The starting design is a 92-residue helical minibinder that rests its first and fourth helices against a mostly helical patch of a DUF732 domain-containing protein from Mycobacteroides. Every structure and every effect on binding described here comes from computation, not experiment.

Target: MGLVTAGVLAVGVACAPPANADPIAEDFVATNGWRICVDLDALPNFNGIKAIQVALAQRGYNQEQRGEIILLSVTDQCQRHIPLLKAYVDSKAPQRQGRAA

Starting binder: MSEEELEELLEYQEKVLEEYAKKFGLSSEVVEEAGKKPFAKGMEESMKKLRKGAKGKKKPSDADLAAIWIVANMAVAARQALKEVREAKAKQ

The binder's helix 1 lays L6, L9, Y12 and V16 along target residues from L43 to V54. Helix 4 runs alongside, reaching target R35, A42, L43, A55 and Q58. Mutations always refer to the binder, and each mutant is built on the current lead, initially this design.

Y12 lies against target L43 and N47 and hydrogen-bonds to N45, while A78 grazes target V54. How does Y12W/A78L compare with the current lead in predicted affinity?

Result: It falls far short. No reliable binding pose emerges. Both side chains grow, so crowding is plausible, but neither can be blamed alone.

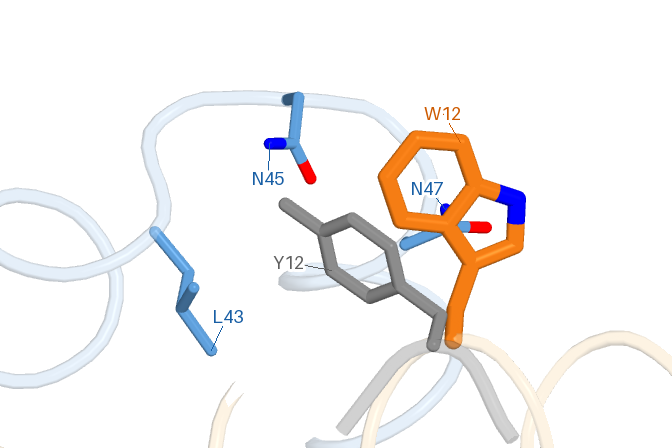
Y12W beside target L43, N45 and N47, with the old side chain in gray, the new one in orange and target residues in blue. In every panel, a dashed line is a polar contact in that particular model; only those that persist from model to model count as bonds in the text.

L9 nestles among target N47, K50 and A51, and Q80 leans on target Q58. Is L9M/Q80I predicted to bind less well than the current lead?

Result: Yes, much less well. The binder can no longer be placed with confidence. Methionine may fit leucine's niche poorly, or isoleucine may be a poor partner for the target's polar Q58.

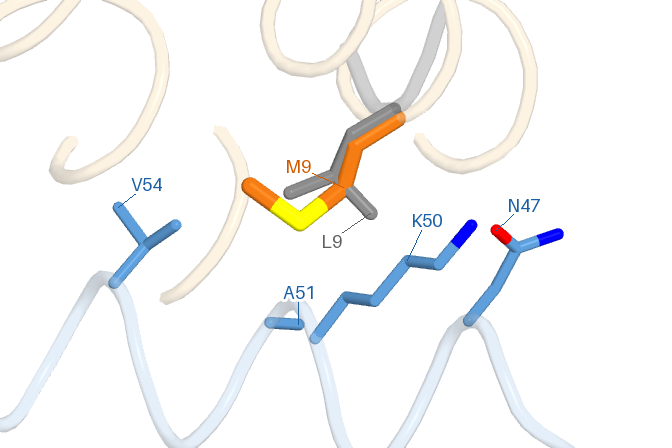
L9M, overlaid on the earlier pose, with target N47, K50, A51 and V54.

L6 touches target V54, and A77 sits against target A55 and Q58. Does L6D/A77Q raise, lower or preserve modelled binding?

Result: It lowers it sharply. The pose is uncertain, but aspartate would put a charge against a hydrophobic valine, and glutamine would need room where only a methyl group sat.

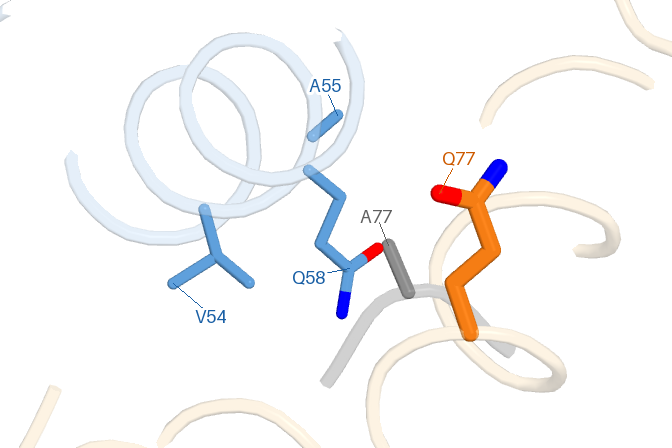
A77Q with target V54, A55 and Q58.

M1, at the binder's tip, contacts target K50, while N73 hydrogen-bonds to target R35. What would you anticipate from M1V/N73Y?

Result: A steep decline in predicted binding. There is no trustworthy complex to inspect. One possibility is that tyrosine's ring cannot fit where the smaller asparagine meets the arginine.

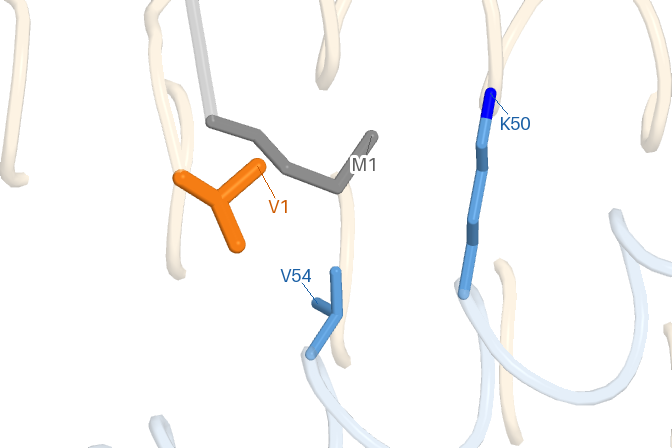
M1V with target K50 and V54.

On helix 4, A67 rests on target A42 and E84 hydrogen-bonds to target Q58. Would swapping in A67M/E84T be an upgrade?

Result: No, a large predicted downgrade. The mutant finds no convincing pose. Methionine might overfill a close contact, and threonine may be too short to reach the glutamine.

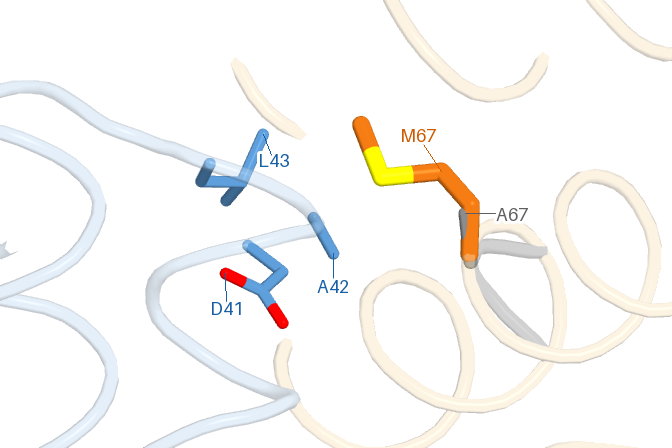
A67M, overlaid on the earlier pose, with target D41, A42 and L43.

F39, in a binder loop, lies against target F28, R35 and R59, and V71 touches target L43. How does F39D/V71I measure up in computed affinity?

Result: It outperforms the current lead, and both mutations carry forward. I71 reaches target A42 as well as L43. The new aspartate makes no lasting contact, but the backbone of neighboring P38 now hydrogen-bonds to target R35. Fuller hydrophobic packing, a resettled loop or both could account for the gain.

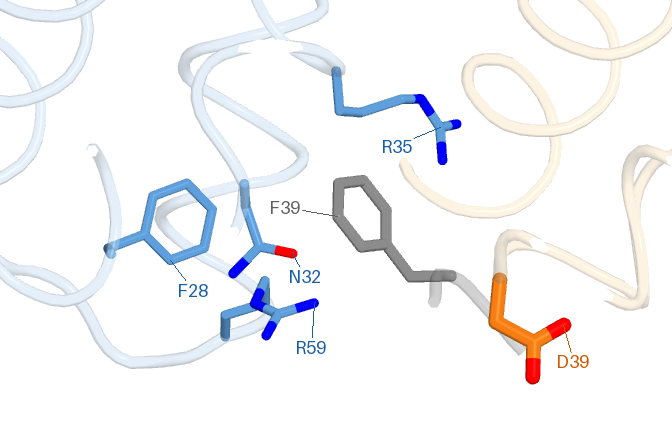
F39D with target F28, N32, R35 and R59.

In this lead, M74 spans target D39, L43 and A51, and A77 touches target A55. Is M74R/A77V expected to bind less well?

Result: No, about as well, and the lead stays unchanged. R74 forms a salt bridge with target D39 and touches A51 and A55, but gives up target L43 and sits near the like charge of R35. V77 contacts target V54, A55 and Q58. Elsewhere, binder A40 and W69 pick up target W34, while I70 loses target A42. The gains and costs may simply cancel.

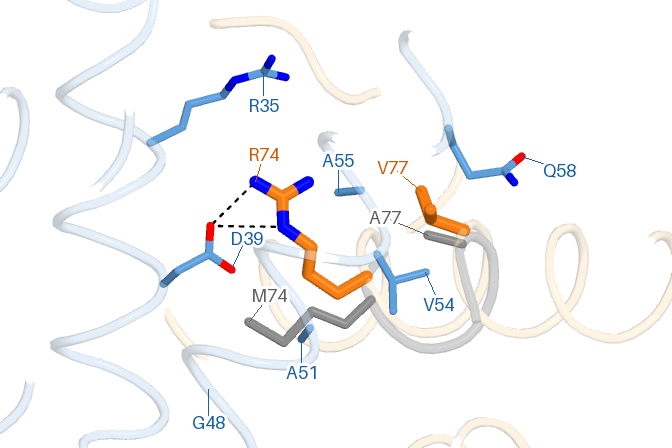
M74R/A77V with target R35, D39, A51, V54, A55 and Q58.

Y12 still meets target L43, N45 and N47, while I70 covers target V38, D39 and A42. Is predicted binding raised, lowered or preserved by Y12S/I70Y?

Result: Lowered, by a wide margin. No dependable pose remains. Serine removes an aromatic surface from helix 1, and tyrosine may wedge helix 4 away from the target.

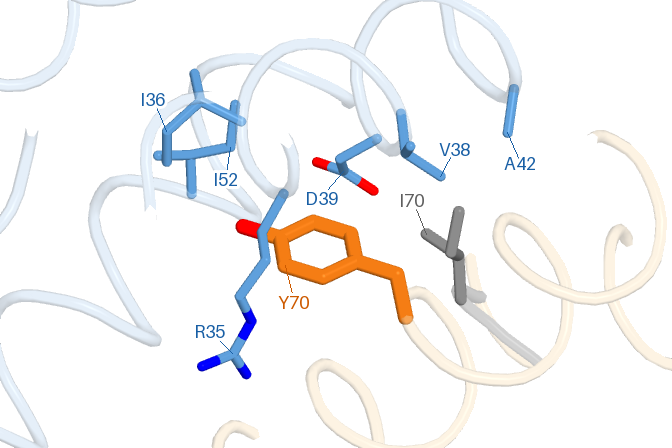
I70Y with target R35, V38, D39 and A42.

L6 rests on target V54, and E84 holds its hydrogen bond to target Q58. If you tried L6P/E84D, what would you expect?

Result: A large drop in modelled binding. The binder's placement becomes unclear. Proline tends to disrupt helices, and aspartate keeps glutamate's charge with less reach, so either could contribute.

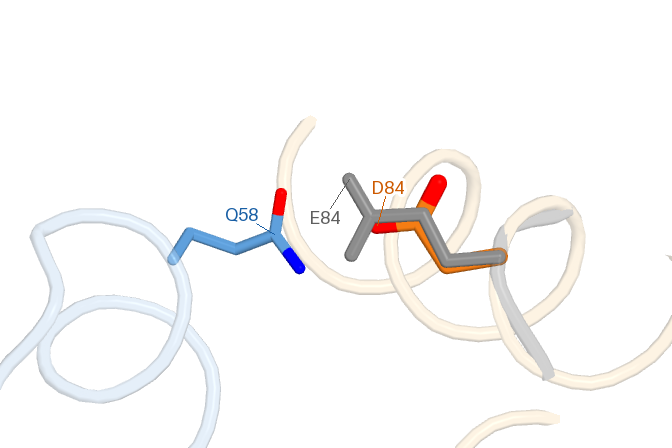
E84D, overlaid on the earlier pose, with target Q58.

L9 fills the space by target N47, K50 and A51, and A77 faces target A55. Suppose someone swaps in L9F/A77N: is that an upgrade?

Result: No, a severe downgrade in predicted binding. Without a credible pose, the cause is a guess: a rigid ring may not suit leucine's space, or a polar amide may sit badly against the target's alanine.

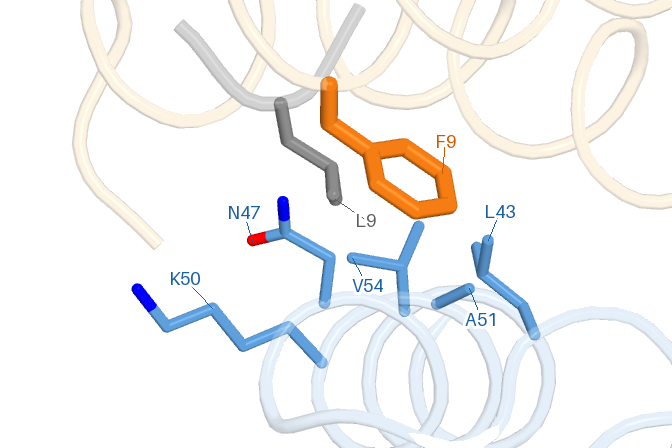
L9F with target L43, N47, K50, A51 and V54.

The binder's loop residue K58 has no consistent target contact, while I70 lies over target V38, D39 and A42. How does K58E/I70V compare in expected affinity?

Result: It beats the current lead and takes its place. V70 keeps the same partners with less bulk, E58 remains unengaged, and binder A40 gains contact with target W34. The smaller side chain may let the proteins settle closer, although a longer-range effect of the charge reversal cannot be excluded.

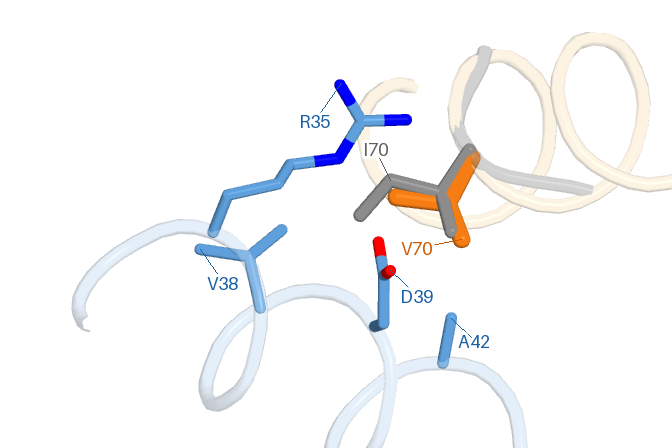
I70V with target R35, V38, D39 and A42.

Y12 has its ring on target L43 and N47 and its hydrogen bond to N45, and A77 abuts target A55. Does Y12Q/A77R bind less well in the predictions?

Result: Yes, far less well. Q12 retains only target N47. R77 touches target A55 and Q58, with a backbone hydrogen bond to the latter, but binder Q80 and E84 both lose that glutamine, and I71 loses target L43. The missing ring and the long arginine may loosen different parts of the interface.

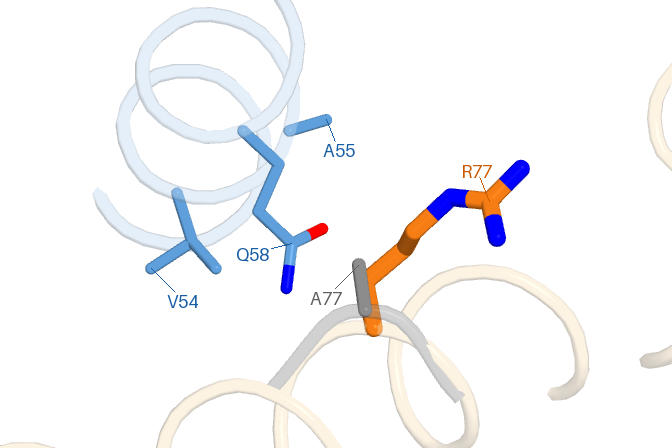
A77R with target V54, A55 and Q58.

V70 contacts target V38, D39 and A42, while N73 by now only brushes target R35. Does V70A/N73S raise, lower or preserve computed binding?

Result: It raises it, making this the current lead. A70 only skims the target, and S73 hydrogen-bonds to target R35. Binder W69 adds contacts with target W34 and V38, and V16 regains target L43. Trimming this face of helix 4 seems to let the surrounding side chains pack better.

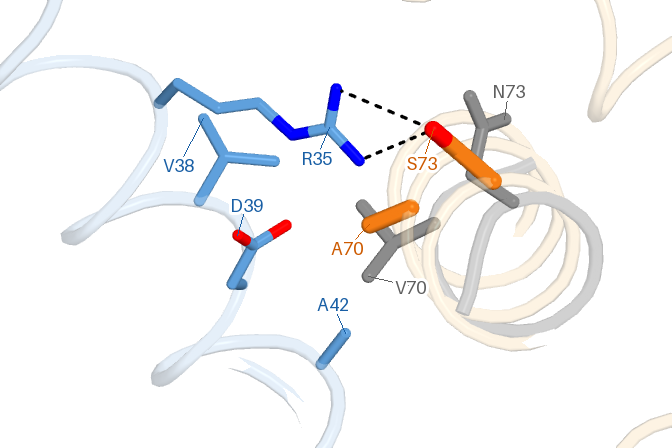
V70A/N73S with target R35, V38, D39 and A42.

Y12 hydrogen-bonds to target N45 while lying on L43 and N47, and S73 hydrogen-bonds to target R35. What outcome would you anticipate for Y12F/S73N?

Result: Essentially no predicted change, so the lead keeps Y12 and S73. F12 still covers target L43 and N47, but both hydrogen bonds disappear, suggesting that the ring matters more than either bond. Tolerance of asparagine at 73 also hints that V70A drove the previous gain, though it is never tested alone.

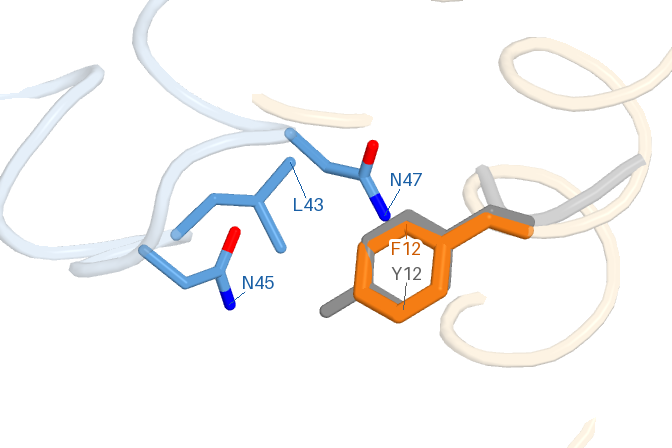
Y12F with target L43, N45 and N47.

L9 remains tucked against target N47, K50 and A51, and Q13 lightly touches target A51. Would L9W/Q13I be an upgrade?

Result: No, a major downgrade in modelled binding. W9 keeps target K50 and A51 and hydrogen-bonds to the backbone of N47. However, I13 only grazes target L43, and binder V16 loses it. The bulky tryptophan may displace helix 1, costing more than its new bond returns.

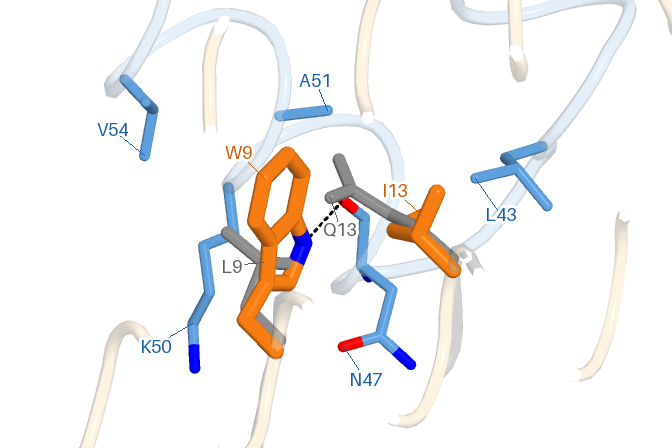
L9W/Q13I with target L43, N47, K50, A51 and V54.

M74 reaches across target D39, L43, A51 and I52, while L9 meets target N47, K50 and A51. Where does L9S/M74A stand against the current lead in predicted affinity?

Result: It falls short. S9 makes no stable contact, A74 scarcely reaches target A51, and S73 loses its hydrogen bond to target R35. Shortening both side chains probably leaves hydrophobic space unfilled.

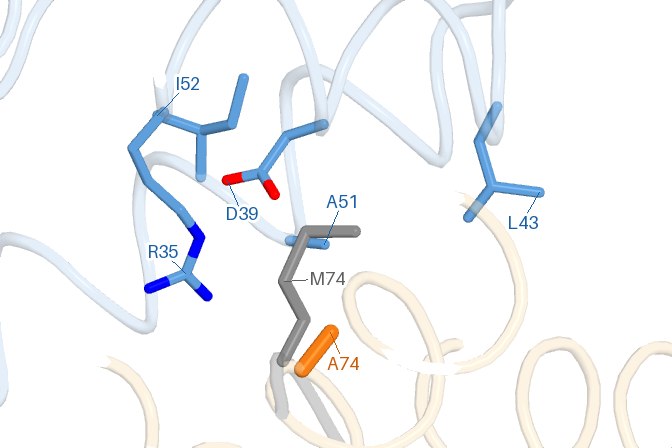
M74A with target R35, D39, L43, A51 and I52.

The best design overall is the lead produced by V70A/N73S. It differs from the start by F39D/K58E/I70A/V71I/N73S and is predicted to bind far better, with a confidently modelled interface.

Best binder: MSEEELEELLEYQEKVLEEYAKKFGLSSEVVEEAGKKPDAKGMEESMKKLRKGAKGKEKPSDADLAAIWAIASMAVAARQALKEVREAKAKQ

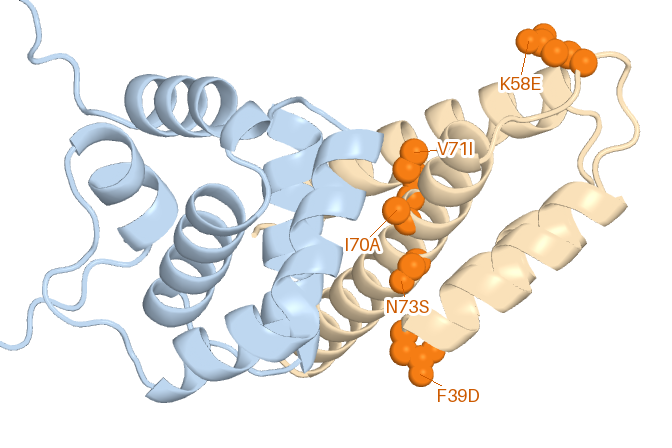
The whole final complex, with the target in pale blue, the binder in pale orange and side chains that differ from the start as orange spheres.

For this target, the predictions favor well-fitted hydrophobic cover around its L43 and A51. On the binder, that means leucine at 9, a tyrosine or phenylalanine ring at 12, valine at 16, isoleucine at 71 and a long side chain such as methionine at 74. Around that core, L6 covers target V54, W69 lies against target W34, R35 and V38, and Q80 and E84 engage target Q58. The binder's P38 backbone and S73 offer hydrogen bonds to target R35, although the serine's bond appears dispensable.

Where helix 4 passes closest to the target, the predictions favor small residues: alanine at 67, 70 and 77, with valine tolerated at 77 alongside M74R. They argue against bulky groups at 67, 70 or 73, larger polar residues at 77, aspartate or proline at 6, replacing L9, and removing or enlarging the ring at 12. Because every mutant carries two mutations, these preferences are inferences, firmest where several mutants agree.